# Substitutions in a minibinder against thioredoxin

The target is thioredoxin from Sphingomonas.

Target sequence: MTDLRDDEDFAALLAAAGDVPVVIDFWAPWCVPCKTMTPLAEALAADFAESTHFVKVDIDAAPELAARFGVRGVPTFLRLENGSETARLTGLTTRTRLAALFEGDAA

Starting binder: SDDEREVLELMKEYNVKRGWSEELIRRSMSGVLDEEVFKDFSKEDLEDIKKIVRELIKEYEEEQANQ

Backbone model:
Amino acid sequence: MTDLRDDEDFAALLAAAGDVPVVIDFWAPWCVPCKTMTPLAEALAADFAESTHFVKVDIDAAPELAARFGVRGVPTFLRLENGSETARLTGLTTRTRLAALFEGDAA
Amino acid sequence: SDDEREVLELMKEYNVKRGWSEELIRRSMSGVLDEEVFKDFSKEDLEDIKKIVRELIKEYEEEQANQ
Repeated sequence: MTDLRDDEDFAALLAAAGDVPVVIDFWAPWCVPCKTMTPLAEALAADFAESTHFVKVDIDAAPELAARFGVRGVPTFLRLENGSETARLTGLTTRTRLAALFEGDAA
Repeated sequence: SDDEREVLELMKEYNVKRGWSEELIRRSMSGVLDEEVFKDFSKEDLEDIKKIVRELIKEYEEEQANQ
């Protein structure tokens, strides 16, 4: 499961994740910077799979989720811990900053 | 920088090859409209992005050639 479609999917994710951090990739099919980030994000998600959940949200398919988190541009990468946002990166970003988000050191 | 310009031009080329209007191209590039977005990017970061965009273009061209 790689894309959340609605609030029900999100609630199920939080229930399944428990204390495990979640990184959300907000993207859109028309967003070229999002497509350039996808291979990097998926590689990092695999590297951190034992400690972090990774999911994606297509903002055109799930506009209410995008609005819920105040996402106004793509790409946006959001880190949640216990259902609360602890970090976000907006716009095209570096491998190093994205890795820090998965580690919980995004600054 | 020249590397940053090349990234932007490759991204634009990808959109043009897909037949997008100028309005859709502008919207799709909204995340890189300001070159300040690249200020923390190393040369290696920029080369990685260029490689990814070139692969996206090649995949699209191969799909068109196979139709």

All structures and effects on binding described here come from computation, not experiment.

## The central loop and helix 1

Q: In the binder's central loop, F38 packs against target L92 and D40 forms a salt bridge with target R97. How is the predicted favourability of binding affected by F38->L + D40->E?

A: It is about the same, so the starting design remains the running best. The variant cannot be placed reliably, leaving its contacts unknown.

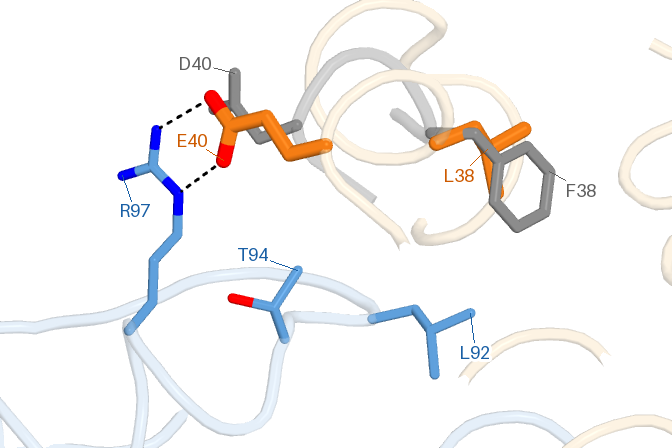
F38->L + D40->E near target L92, T94 and R97, with old side chains gray, new ones orange and target residues blue. Here and below, any dashes link polar atoms that lie close in one sampled model; the discussion ignores those that don't recur across predictions.

Q: Binder M11 (helix 1) rests on target V32, P33 and T36, while V53 (helix 3) grazes T36. If we make M11->Y + V53->I, do we lose predicted affinity?

A: No, it holds, and the running best stands. Y11 keeps methionine's partners and hydrogen-bonds to target T36, which I53 now packs against. These additions bring no evident advantage.

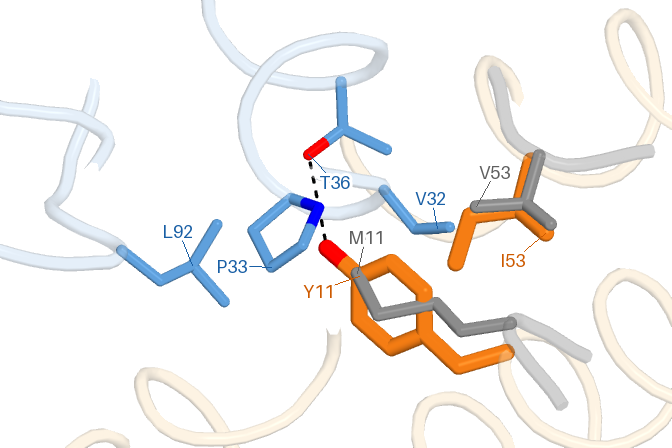
M11->Y + V53->I beside target V32, P33, T36 and L92.

Q: Besides M11's contacts, binder R27 (helix 2) lies against target W30, and loop residue F41 covers target L92, T93 and T94. What happens to predicted binding in the M11->Q + R27->Y + F41->L variant?

A: It goes down, and the variant is dropped. No dependable pose emerges, but a more polar residue at 11 or the missing ring at 41 could weaken packing.

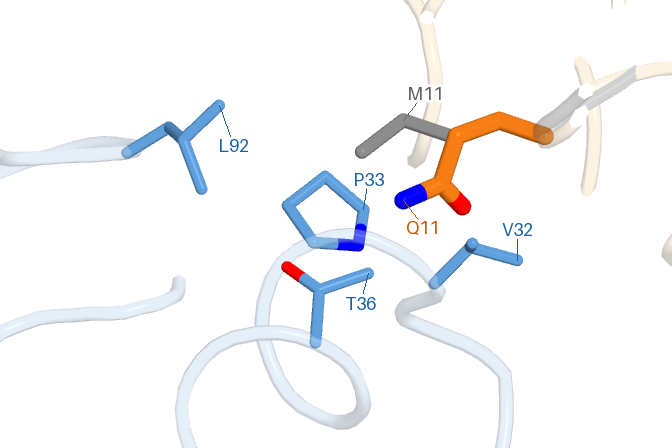
M11->Q overlaid on the earlier pose, near target V32, P33, T36 and L92.

Q: In binder helix 1, N15 brushes target V32 and R18 sits near the like-charged target K35. Binder I49 (helix 3) contacts target T36 and L92. Would you expect N15->A + R18->E + I49->V to loosen the binder's hold?

A: No, the modelled hold is essentially unchanged, and the running best stays. A15 and E18 only skim the target, and V49 has no stable contact. Relieved repulsion may offset lost packing.

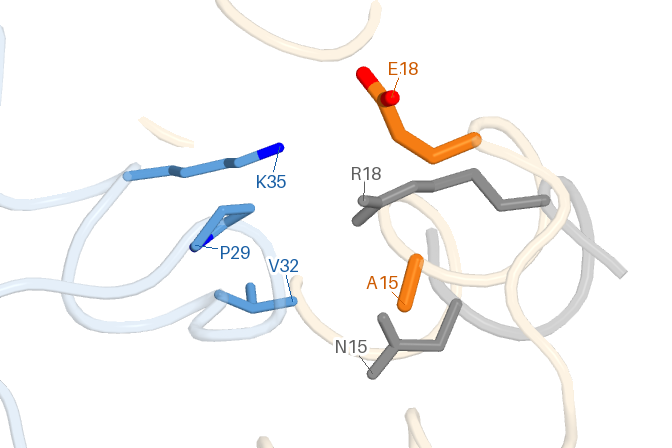
N15->A + R18->E near target P29, V32 and K35.

## Both loops and their neighbours

Q: Binder W20, in the first loop, packs against target W30, and I49 against target T36 and L92. Is W20->Y + I49->V bad news for binding?

A: No, the prediction is good news, and this becomes the running best. Y20 still meets target W30, and V49 retains T36. Binder M11 loses target T36, but binder S28 gains hydrogen bonds to the backbone of target W30 and V32. The smaller side chains may let helix 2 settle more snugly.

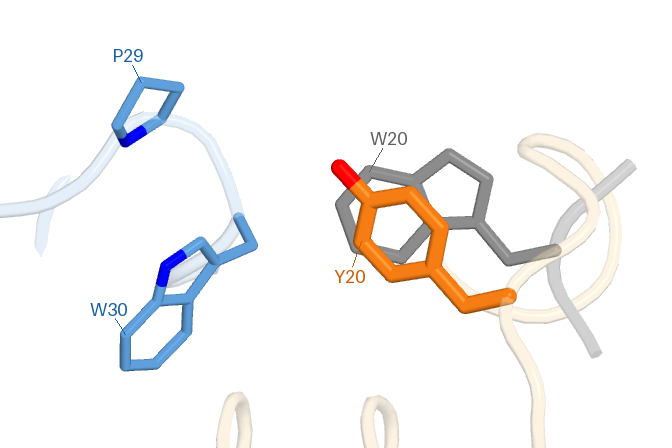
W20->Y beside target P29 and W30.

Q: Binder V32 (helix 2) sits against target P33 and L92, and F41 spans target L92 to T94. Does V32->T + F41->G disrupt association?

A: Yes, predicted association suffers badly, and the variant is discarded. Its pose is uncertain. Threonine brings a hydroxyl to a nonpolar patch and glycine removes a whole ring, so either could be responsible.

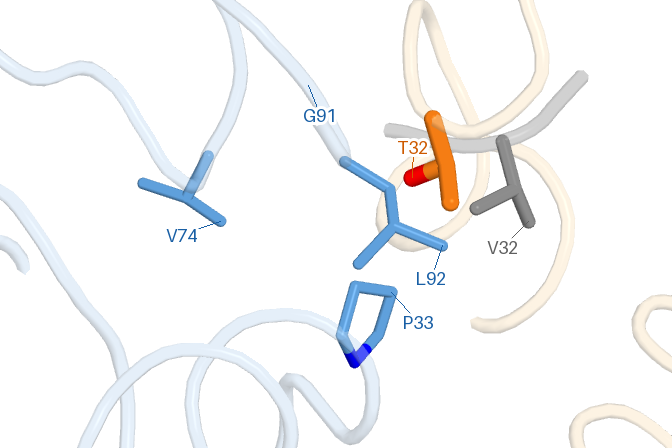
V32->T near target P33, V74, G91 and L92.

Q: Binder V37, in the central loop, packs against target L92, while D45 (helix 3) just reaches target T94. How does V37->N + D45->E affect the computed favourability of binding?

A: It goes up, giving a new running best. N37 hydrogen-bonds to the backbone of target L92, and E45 to that of R95, although binder R18 loses a bond to the backbone of target P29. Exposed backbone probably suits polar partners, and glutamate reaches farther than aspartate.

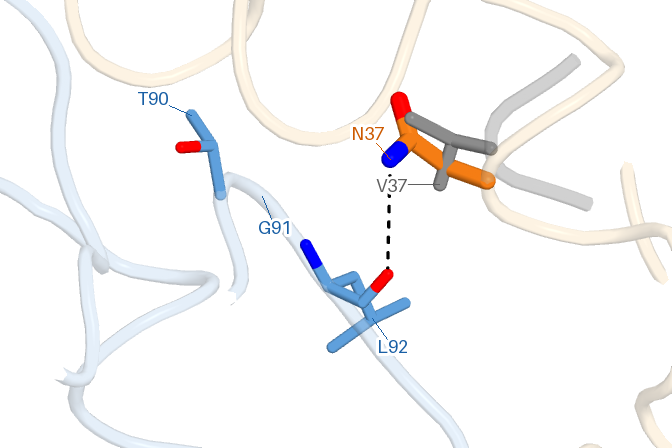
V37->N beside target T90, G91 and L92.

Q: Binder N37 now bonds to the backbone of target L92, and D40 pairs with target R97. If we make N37->L + D40->Q, do we lose affinity?

A: No, predicted affinity is kept, and the running best is unchanged. L37 packs against target L92, and Q40 hydrogen-bonds to R97. Neither original interaction seems essential when another replaces it.

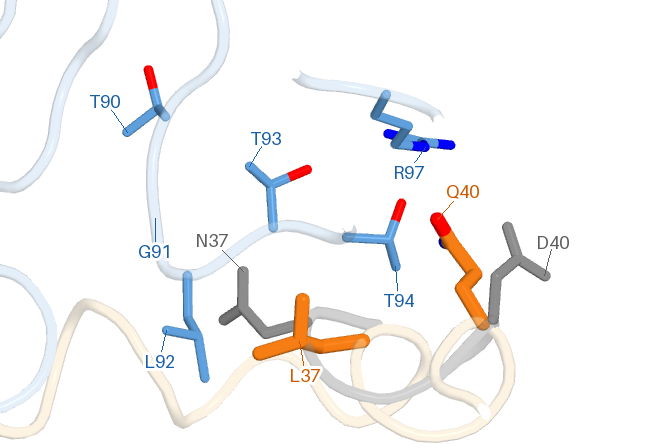
N37->L + D40->Q along target T90 to T94 and R97.

## Around target W30, V32 and T36

Q: Binder K12 (helix 1) and L33 (helix 2) have no lasting target contacts, and N15 grazes target W30 and V32. What happens to binding in the K12->Y + N15->M + L33->E variant?

A: It likely goes up, and all three substitutions join the running best. M15 packs against target V32, and binder Y20 gains a hydrogen bond to the backbone of target W30. Methionine plausibly suits valine's nonpolar surface, though Y12 and E33, still without contacts, may help indirectly.

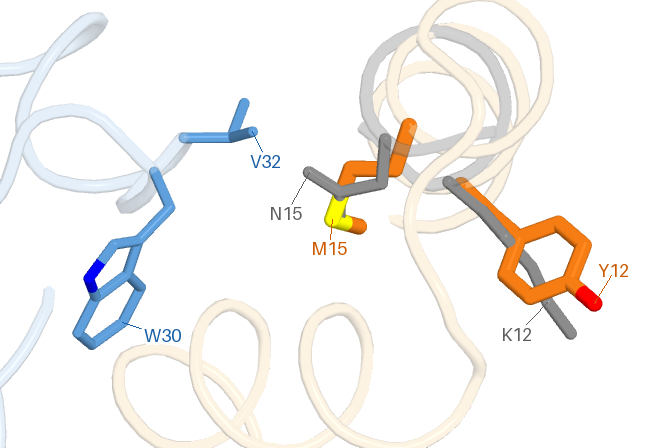
K12->Y + N15->M, shown with target W30 and V32.

Q: Binder Y14 (helix 1) contacts target V32, the backbone of loop residue K39 bonds to target R97, and V49 touches target T36. Would you expect Y14->L + K39->R + V49->W to loosen the hold?

A: Yes, the modelled hold loosens greatly, so the running best stays. L14 keeps its contact and W49 reaches target T36, M37 and L92. However, R39 loses R97, and binder G31 and N37 lose hydrogen bonds to the backbone of target L92 and T90, respectively. The bulky tryptophan may wedge these segments apart.

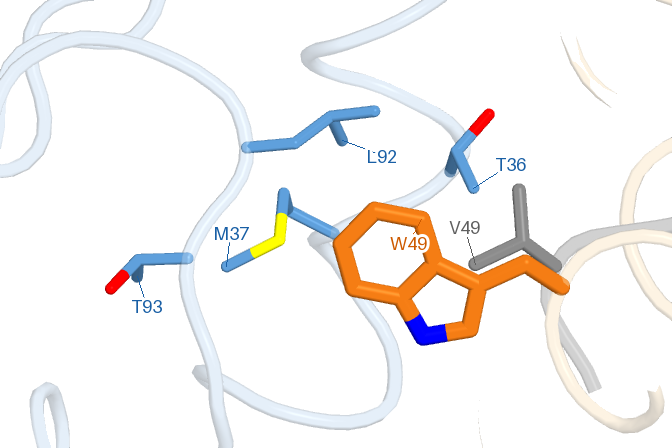
V49->W among target T36, M37, L92 and T93.

Q: Binder Y20 packs against target W30 and bonds to its backbone. In the central loop, E36 skims target R97 and K39's backbone bonds to it. Is Y20->K + E36->T + K39->M bad news for binding?

A: Yes, the prediction is very bad news, and none is kept. There is no trustworthy pose. Losing the aromatic partner for target W30 is one possible cause.

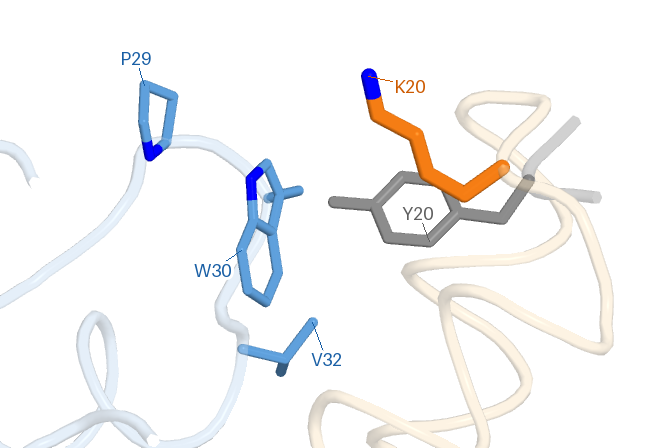
Y20->K overlaid on the earlier pose, near target P29, W30 and V32.

Q: Binder R27 rests on target W30, F38 on target L92, and I52 (helix 3) on target T36 and P39. Does R27->V + F38->K + I52->L disrupt association?

A: Yes, severely in the prediction, and the variant is set aside. Its placement is unresolved. Valine may be too short to cover target W30, and lysine brings a charge beside nonpolar L92.

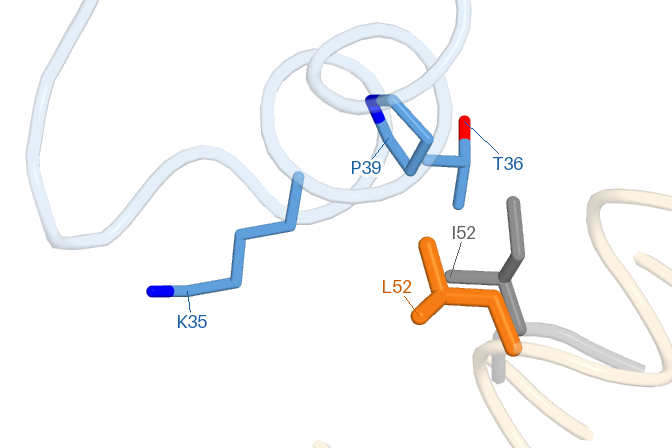
I52->L overlaid on the earlier pose, near target K35, T36 and P39.

## Helix 3 and the rest of the binding face

Q: Binder F41 covers target L92 to T94, whereas L8 (helix 1) and L46 (helix 3) make no steady contact. How is the predicted favourability of binding affected by L8->K + F41->Y + L46->F?

A: It goes up, and this variant becomes the running best. Y41 preserves the ring's packing and hydrogen-bonds to the backbone of target T93, while binder E45 gains packing against target T94. The added hydroxyl is a plausible contributor, but indirect effects of K8 and F46, which stay off the target, cannot be excluded.

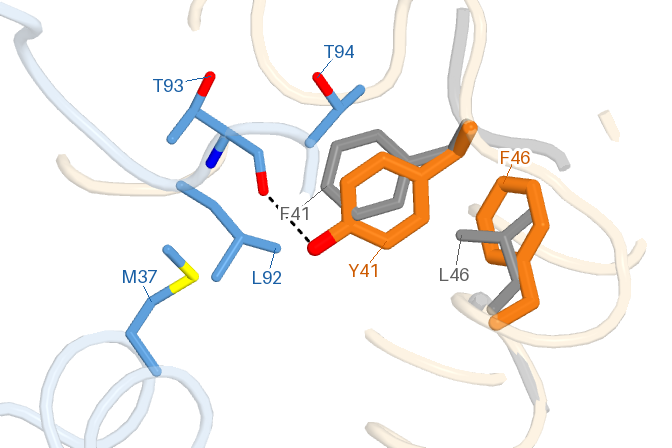
F41->Y + L46->F, shown with target M37, L92, T93 and T94.

Q: In helix 2, binder R27 lies on target W30, and binder V32 on target P33 and L92. If we make R27->N + V32->I, do we lose affinity?

A: Yes, predicted affinity falls steeply, and the running best stands. No reliable pose is found. Asparagine lacks arginine's long, flat-ended side chain, and isoleucine may overfill a snug site.

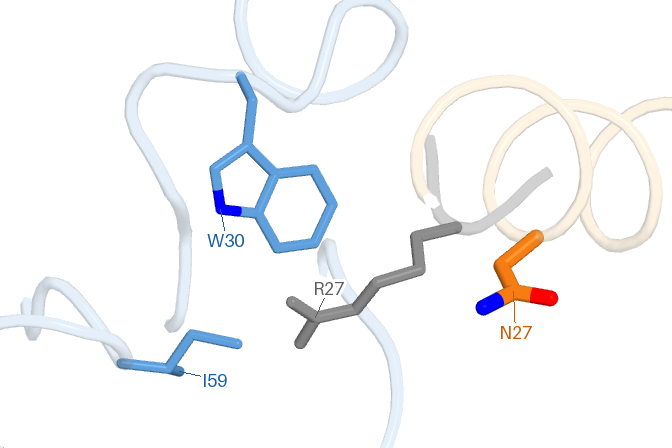
R27->N overlaid on the earlier pose, near target W30 and I59.

Q: Binder Y14 contacts target V32, while V49 and L56 in helix 3 contact target T36 and K35, respectively. What happens to binding in the Y14->L + V49->A + L56->I variant?

A: It likely drops sharply, and the variant is not kept. With the pose in doubt, reduced nonpolar coverage at 14 and 49 is only a tentative explanation.

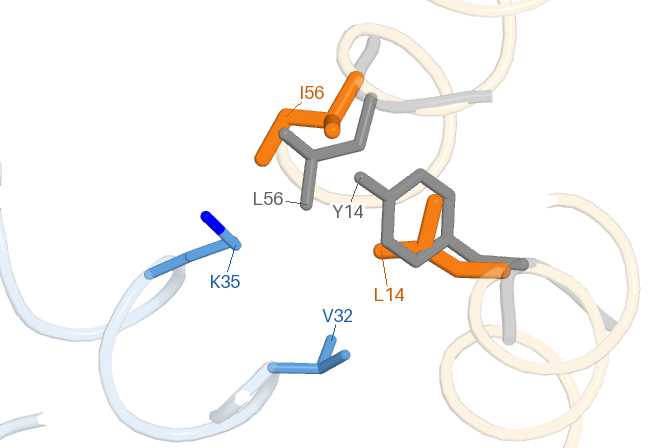
Y14->L + L56->I overlaid on the earlier pose, near target V32 and K35.

Q: Binder L24 (helix 2) packs against target W30, E45 touches target T94 and bonds to R95's backbone, and I52 meets target T36 and P39. Would you expect L24->I + E45->R + I52->E to loosen the hold?

A: Yes, the modelled hold loosens markedly, and the running best stays. I24 keeps target W30, but R45 bonds to the backbone of T36 instead, and E52 loses P39. Binder Y20 also loses its hydrogen bond, and N37 its packing on target G91. Positive charge near target R95 and a carboxylate at a nonpolar contact may both be costly.

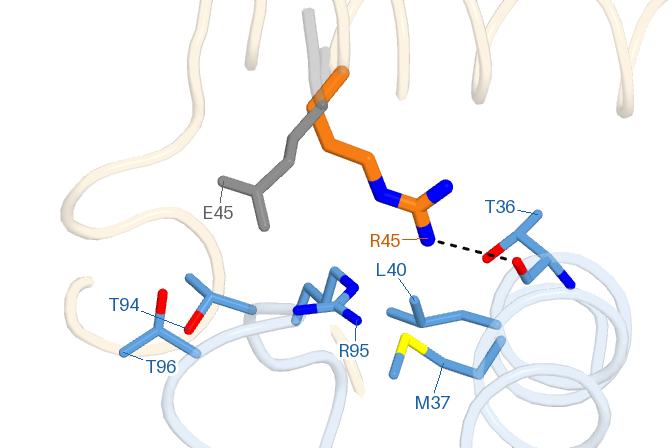
E45->R near target T36, M37, L40, T94, R95 and T96.

## What this target wants

The best design overall carries L8->K + K12->Y + N15->M + W20->Y + L33->E + V37->N + F41->Y + D45->E + L46->F + I49->V. It is predicted to bind far better than the start, with a confidently modelled interface.

Final binder: SDDEREVKELMYEYMVKRGYSEELIRRSMSGVEDEENFKDYSKEEFEDVKKIVRELIKEYEEEQANQ

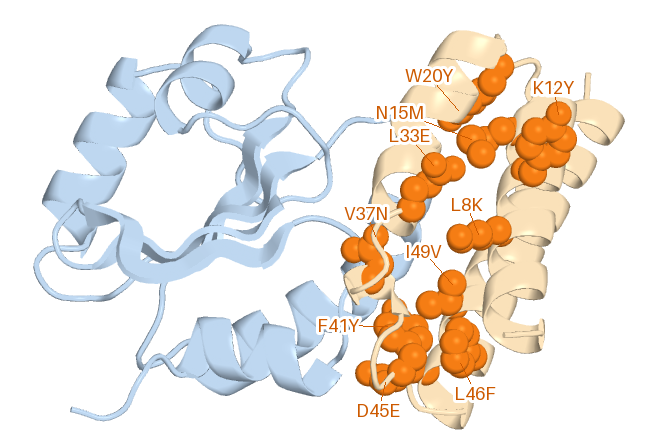
The final complex, with the target pale blue, the binder pale orange and substituted side chains as orange spheres.

The predictions favor nonpolar packing combined with hydrogen bonds to the target's backbone. Around target W30, they favor an aromatic at binder 20, preferably tyrosine, supported by L24, R27 and S28. Target V32 and P33 suit sizeable hydrophobic residues at binder 11, 14 and 15.

Along target T90 to R97, the models favor binder V32 and F38 against L92, backbone bonding from G31, asparagine or leucine at 37, a partner for R97 at 40, tyrosine at 41 and glutamate at 45. Target K35, T36 and P39 suit medium aliphatic residues at binder 49, 52 and 56.

Changes to avoid include removing the rings at binder 14, 20 or 41, replacing R27 or V32, putting tryptophan or alanine at 49, and placing positive charge at 38 or 45 or negative charge at 52. Because the substitutions came in groups, these preferences remain inferences.